# Reading a nanobody interface on a PCI domain-containing protein

The target, a PCI domain-containing protein from flowering plants (Mesangiospermae): MDPKLTEVAQLFERFKAAFVRNDFDTCSNFLSQLKVKLTEFGSLPPLFQDTPNAVKELTLARDIYEHAVVLSVKIEDQDAFERDFFQLKSYYVDARYVINCLN

The starting binder, a nanobody (VHH): QVQLQESGGGLVQAGGSLRLSCAVSGIDVGFYLMYWYRQAPGKQRELVAIIFVSGLTTYADSAKGRFTISRDNTKNTVYLQMDNLKPEDTAVYYCNAFNGNSEYWGQGTQVTVSS

In silico complex, binder last:
């Protein structure tokens, strides 16, 4: 298992635990860290590089951005909503596109 | 061809419940953002609920606590459970699928809530 991918996945589990209990300050802190770590993956938009873990990286990043969008709604931060939804859309271009990028 | 077919609308007394269904063919609902919108006479179409690809949900303020969006991937169907209905919920309800590029709409189902 890729250590970077494992680290991001574990941090996201901690984010989700805070998210479920509505600890939005903790969520925002973890989200900032997650976004920095996501920049280390070449498979993510816009590069879409072919990496050994591309599907897992793309799936994890999509789920992180989905939660980021919902967090922005819960804390009523319109600027964060717009930025995070713009990023999220890049992961929804097409599920088949993600698969095709790996062939 | 992609088709979204809403059903389950009708006439209901205030305080009552309805469950709307959106049966989908031509795409896999598990890969799309699935929405419920509604449009009352003389008003703009408004968002009611979203279910994300991960299963995460969110609601418009008017729907919170009363409406529940859900998805059954084995039936390729999205649902809207509407409880404690009010006359102001009277509208045509539309299902929508979006994946960042392609967008599909159903034809809508009428919900009428009498006082």
């Amino acid at each position: 298992m890729d250590p970077k991918l494992t680290e991001v996945a574990q941090l996201f589990e901690r984010f989700k635990a805070a998210f479920v209990r509505n600890d939005f300050d903790t969520c925002s802190n973890f989200l900032s860290q997650l976004k920095v770590k996501l920049t280390e993956f070449g498979s993510l938009p816009p590069l879409f590089q072919d990496t050994p873990n591309a599907v897992k990286e793309l799936t994890l990043a999509r789920d992180i951005y989905e939660h980021a969008v919902v967090l922005s709604v819960k804390i009523e931060d319109q600027d964060a909503f717009e930025r995070d939804f713009f990023q999220l859309k890049s992961y929804y271009v097409d599920a088949r596109y993600v698969i095709n990028c790996l062939n | 061809q992609v088709q979204l077919q809403e059903s389950g609308g009708g006439l209901v007394q205030a305080g009552g419940s309805l469950r709307l269904s959106c049966a989908v063919s031509g795409i896999d609902v598990g890969f799309y953002l699935m929405y419920w919108y509604r449009q009352a006479p003389g008003k703009q179409r408004e968002l009611v609920a979203i279910i994300f690809v991960s299963g995460l949900t969110t609601y418009a303020d008017s729907a919170k606590g009363r409406f529940t969006i859900s998805r059954d991937n084995t039936k390729n169907t999205v649902y809207l459970q509407m409880d404690n209905l009010k006359p102001e919920d009277t509208a045509v309800y539309y299902c929508n699928a979006f994946n960042g590029n392609s967008e599909y709409w159903g034809q809508g189902t009428q919900v009428t809530v009498s006082s």

Residues are numbered sequentially along each chain, not by an antibody scheme. All the structures here, and every gain, loss or neutral result, were computed rather than measured.

The site lay on the target's helices and was engaged mainly by CDR2. Binder F52 packed against target E66, V69, V70 and L88, and binder L56 against F19, E66, H67 and V70. The acidic E66 formed hydrogen bonds with the backbone of binder V53 and S54 and with the S54 hydroxyl. V53 also leaned on target R62 and Y92, and L33 of CDR1 met the same tyrosine.

Each candidate carried swaps in the binder and was compared with the reference, the best design up to that point.

## 1. F31L, L33V, F52L and L56G

With F31L and L33V in CDR1 and F52L and L56G in CDR2, predicted affinity fell sharply. No reliable complex emerged. Every swap shrank a side chain, and L33, F52 and L56 had all rested on the target, so lost hydrophobic packing was a likely cause. The starting design remained the reference.

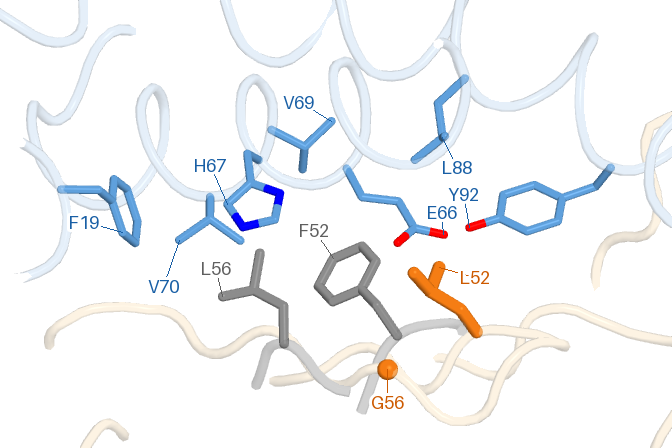
F52L and L56G near target F19, E66, V70 and L88, with old side chains gray, new ones orange and target residues blue. Throughout, dashed lines are the polar contacts of just the one model drawn; the discussion ignores those that don't recur across predictions.

## 2. V53Y and F98Y

V53Y in CDR2 and F98Y in CDR3 were together computed to be unfavorable. Y53 kept valine's contacts and added a backbone hydrogen bond to target Y92, while Y98 reached target K89 where F98 had lacked a steady partner. These added contacts did not explain the decline, and neither swap was kept.

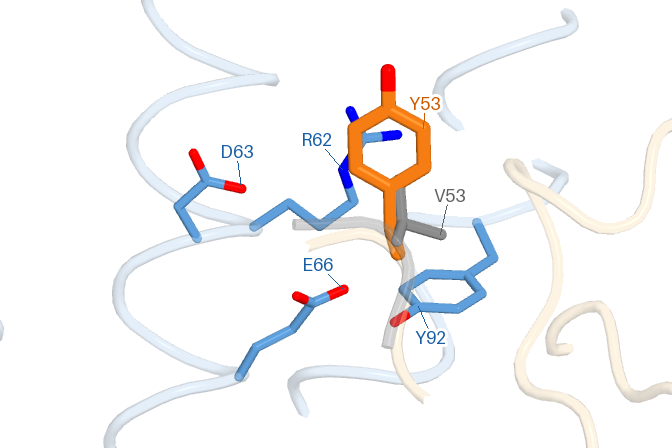
V53Y beside target R62, D63, E66 and Y92.

## 3. F31Y, F52Y, L56F and N99L

The candidate with F31Y, F52Y, L56F and N99L scored below the reference. Its placement on the target was uncertain. Binder F31 and N99 had made little contact, so suspicion fell on CDR2, where a new hydroxyl at 52 or a rigid ring at 56 may have fitted poorly around target V70.

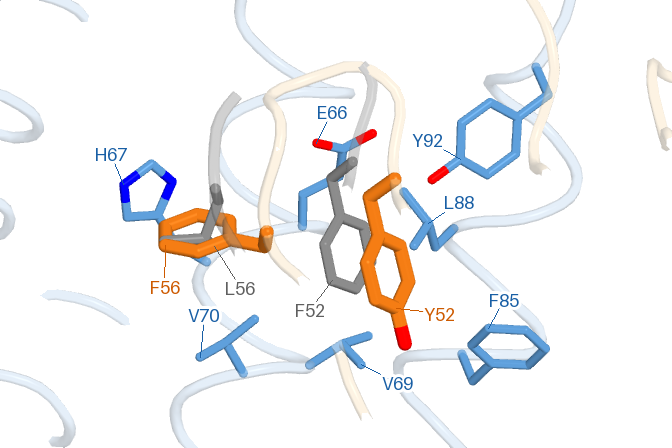
F52Y and L56F with target E66, H67, V69, V70 and L88.

## 4. Y32V

Y32V alone, in CDR1, was predicted to strengthen binding greatly. The tyrosine had no lasting target contact, and the valine only grazed target R96, too little to explain such a gain. A smaller, β-branched residue may have helped the loop settle. This candidate became the reference.

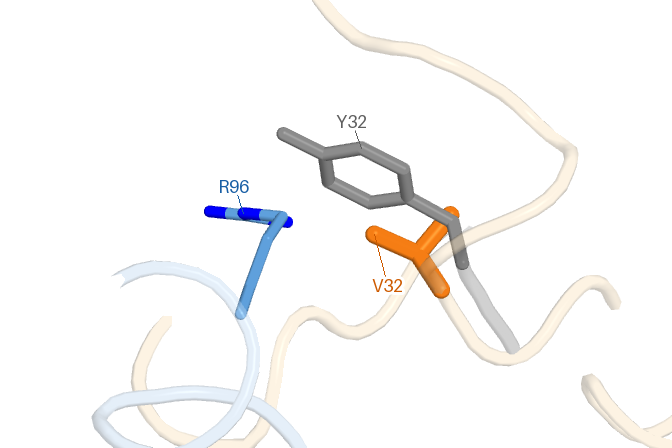
Y32V and target R96.

## 5. G100H

G100H in CDR3 left predicted affinity about level. Glycine had brushed target K89, Y92 and V93; histidine packed on V93 and made a backbone-to-backbone hydrogen bond with Y92. Meanwhile, binder F98 traded target F85 for Y92. Gains and losses may have cancelled, and the swap was not kept.

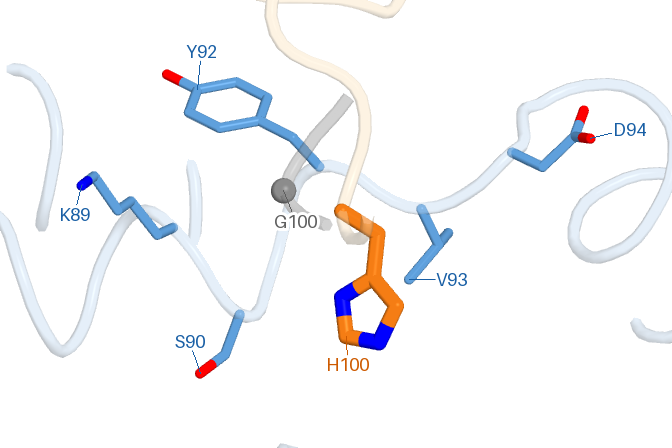
G100H near target K89, Y92 and V93, with the old binder laid onto the new pose.

## 6. L33I and T58I

The predicted effect of L33I in CDR1 with T58I in CDR2 was positive. I33 lay against target F85 and Y92, as leucine had in the reference. T58 had only skimmed target V70, whereas I58 packed on both V70 and V73, and binder L56 picked up contact with target E66.

Replacing a polar threonine with isoleucine beside these valines plausibly extended the hydrophobic interface, although neither swap was tested alone. Both entered the reference.

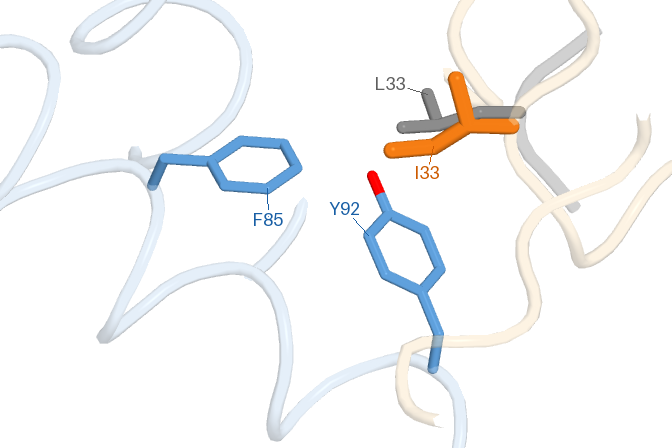
L33I beside target F85 and Y92.

## 7. D28Q and N101I

D28Q in CDR1 and N101I in CDR3 were together computed to be neutral. Position 28 had no stable target contact with either residue. I101 turned a light touch on target V93 into packing, but the pair brought no clear benefit, and the reference stood.

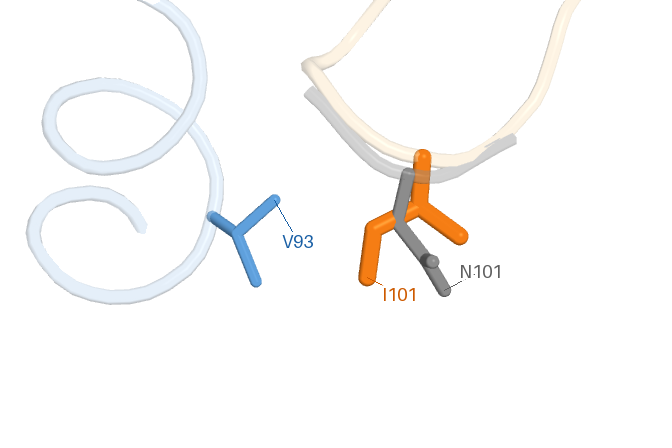
N101I and target V93.

## 8. F52V, S54G, I58Q and N101Y

Combining F52V, S54G, I58Q and N101Y was predicted to weaken binding severely. No dependable pose was found, leaving only the old contacts to interpret. The swaps removed the ring lying on target V69, V70 and L88, deleted the hydroxyl bonded to E66, and made the partner of V70 and V73 polar. Any of these could have contributed.

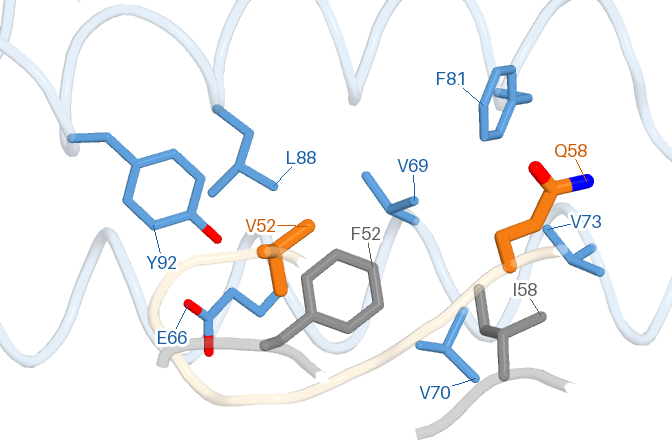
F52V and I58Q with target V69, V70, V73 and L88.

## 9. F31L, F98D, N101I and E103N

With F31L in CDR1 and F98D, N101I and E103N in CDR3, predicted affinity rose. F98 had packed on target F85 and K89; D98 kept the K89 contact and formed a salt bridge with its positive charge. Binder I33 also reached K89, while binder F52 gained F85 and lost V69. I101 packed on target V93, L31 stayed at the fringe near Y92, and position 103 still had no steady partner.

The charge pair was an attractive explanation, especially as N101I had been part of a neutral candidate, but F98D was not isolated. All four swaps were carried into the new reference.

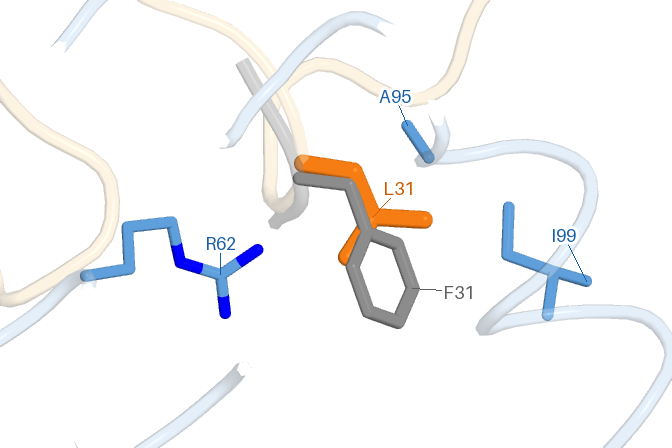
F31L with target R62, A95 and I99.

## 10. T57Y

T57Y in CDR2 scored about the same as the reference. Both residues made only glancing contact with target V70, suggesting that the larger ring found little to pack against. T57 stayed.

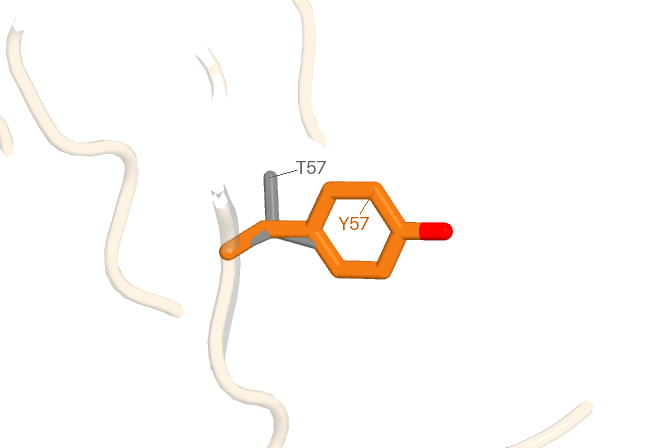
T57Y, with no target residue close enough to be drawn.

## 11. L31F, V53T, S54K and L56V

L31F, V53T, S54K and L56V had a strongly negative predicted effect. The binder could not be placed with confidence. Lysine might seem a natural partner for target E66, but serine's short hydrogen bond probably depended on a geometry that a long side chain could not reproduce. A more polar residue at 53 and a shorter one at 56 may also have cost packing.

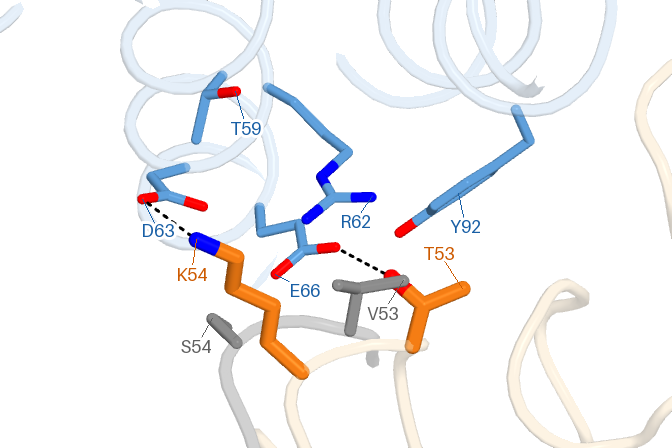
V53T and S54K near target R62, D63, E66 and Y92.

## 12. Y35W, I50L, V53Y and L56S

The candidate carrying Y35W, I50L, V53Y and L56S scored far below the reference. W35 packed on target F85, but L50 lost a faint contact there, and S56 gave up leucine's packing on H67 and V70. The backbone hydrogen bond at binder position 53 moved from target E66 to Y92, and binder I33 and D98 stopped packing on K89. These losses apparently outweighed anything the tryptophan added.

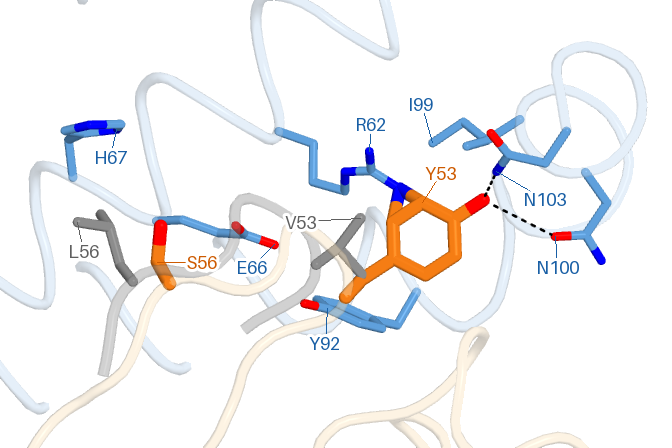
V53Y and L56S with target R62, E66, H67 and Y92.

## 13. V32I and F52P

Predicted affinity fell steeply with V32I and F52P. No convincing pose remained. V32 had only brushed target Y92, whereas F52 had lain against E66, V70, F85 and L88. Proline removes the aromatic ring and constrains the backbone, making it the likelier cause, though candidate 4 had shown that position 32 could matter too.

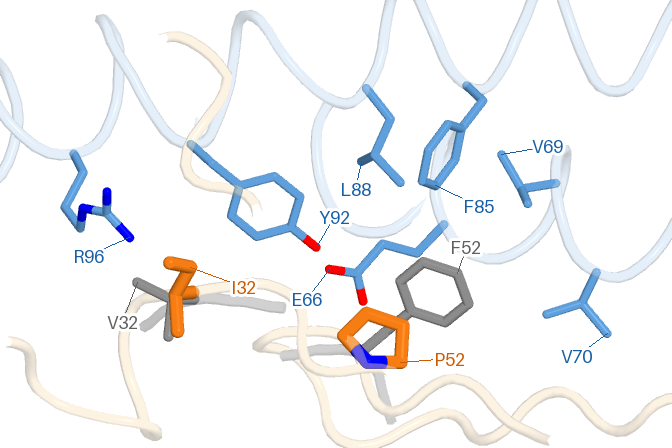
F52P and V32I with target E66, V70, F85, L88 and Y92.

## 14. I33M, I50L, L56I and I58F

I33M, I50L, L56I and I58F were computed to be highly unfavorable as a set. M33 kept target Y92 but lost F85 and K89, and F58 kept V73 but lost V70. Binder L50 and F52 no longer met F85, and D98 lost its packing on K89. Although I56 added target F19 and E66, and binder S54 added D63, these did not compensate. Every swap preserved hydrophobic character, which suggested that shape mattered as well.

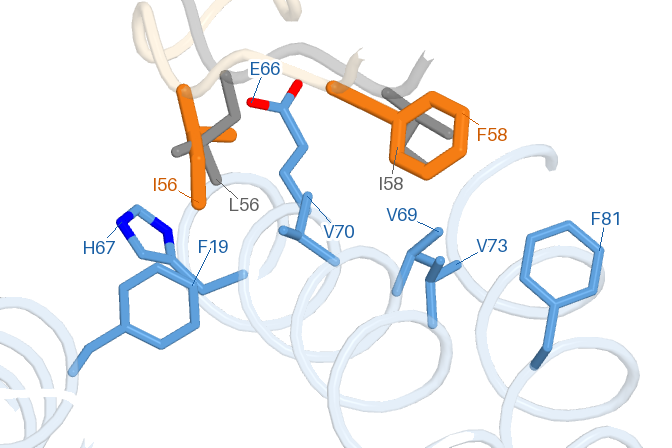
L56I and I58F near target F19, H67, V70 and V73.

## 15. S54W

The single CDR2 swap S54W was predicted to weaken binding greatly. It gave no trustworthy pose. Serine had hydrogen-bonded to target E66 through both backbone and hydroxyl; tryptophan removed the hydroxyl and probably crowded the site. Candidates with glycine or lysine here had also fared badly, consistent with a need for a small hydrogen-bond donor, but this one isolated the position.

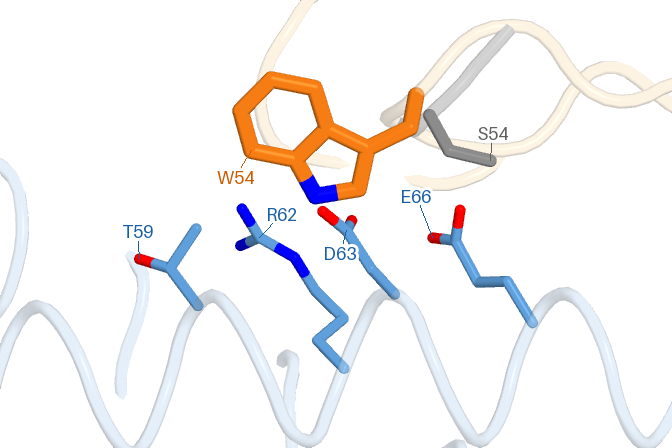
S54W near target T59, R62, D63 and E66, with the variant laid onto the earlier design's pose.

## 16. D98F and N99R

The predicted effect of D98F and N99R in CDR3 was negative. F98 packed on target K89 and Y92 but could not form the salt bridge, and R99 scarcely reached Y92. Binder G100 gained a backbone hydrogen bond with Y92, while I33 lost its packing on K89 and I101 its packing on V93. The result supported a role for the charge pair, without separating it from the effect of the arginine.

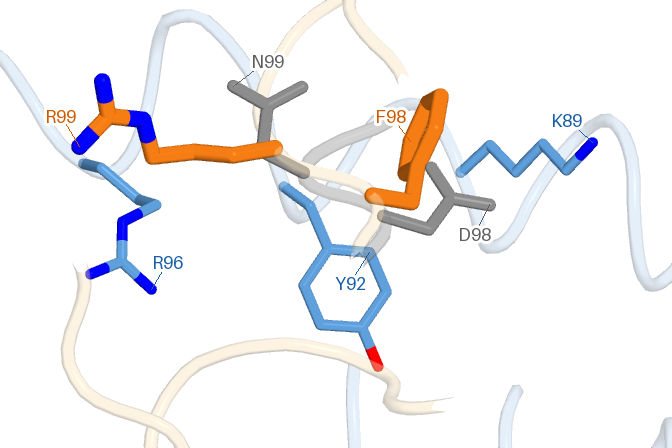
D98F and N99R with target K89, Y92 and R96.

## The resulting design

Candidate 9 was the best overall and scored far above the start. It carried F31L, Y32V, L33I, T58I, F98D, N101I and E103N, and its interface was modelled with confidence.

Its sequence: QVQLQESGGGLVQAGGSLRLSCAVSGIDVGLVIMYWYRQAPGKQRELVAIIFVSGLTIYADSAKGRFTISRDNTKNTVYLQMDNLKPEDTAVYYCNADNGISNYWGQGTQVTVSS

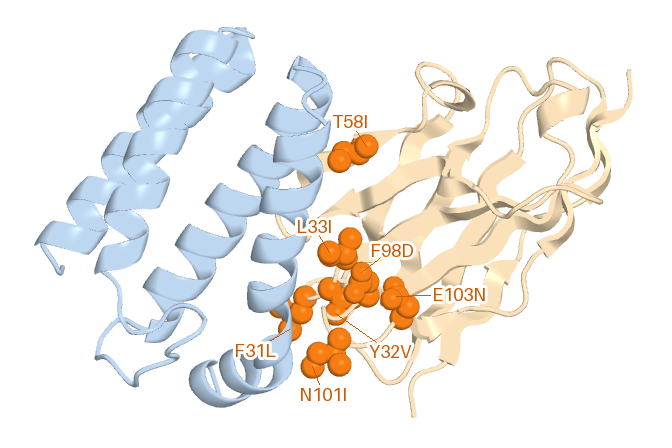
The whole final complex, with the target pale blue, the binder pale orange and side chains that differ from the start as orange spheres.

## What this target wants from a binder

The predictions favored a CDR2 that combined hydrogen bonds with fitted hydrophobic packing. Target E66 was held by the small polar S54 and the backbone of V53, whose side chain lay on R62 and Y92. Around them, aromatic F52 covered target V70, F85 and L88, aliphatic L56 covered H67 and V70, and I58 reached V70 and V73.

In CDR1, the favored residues were a branched hydrophobe, I33, against target F85, K89 and Y92, and valine rather than tyrosine at 32, a large gain that contacts left unexplained. In CDR3, an acidic D98 faced target K89 and I101 rested on V93, though the latter had no demonstrated benefit of its own.

The predictions argued most directly against bulk at binder position 54. From combined swaps, they also disfavored replacing F52 or L56, putting tyrosine at 53, reshaping the isoleucines at 33 and 58, and giving up the negative charge at 98. Extra contacts alone, as at position 100, were no guarantee of higher predicted affinity.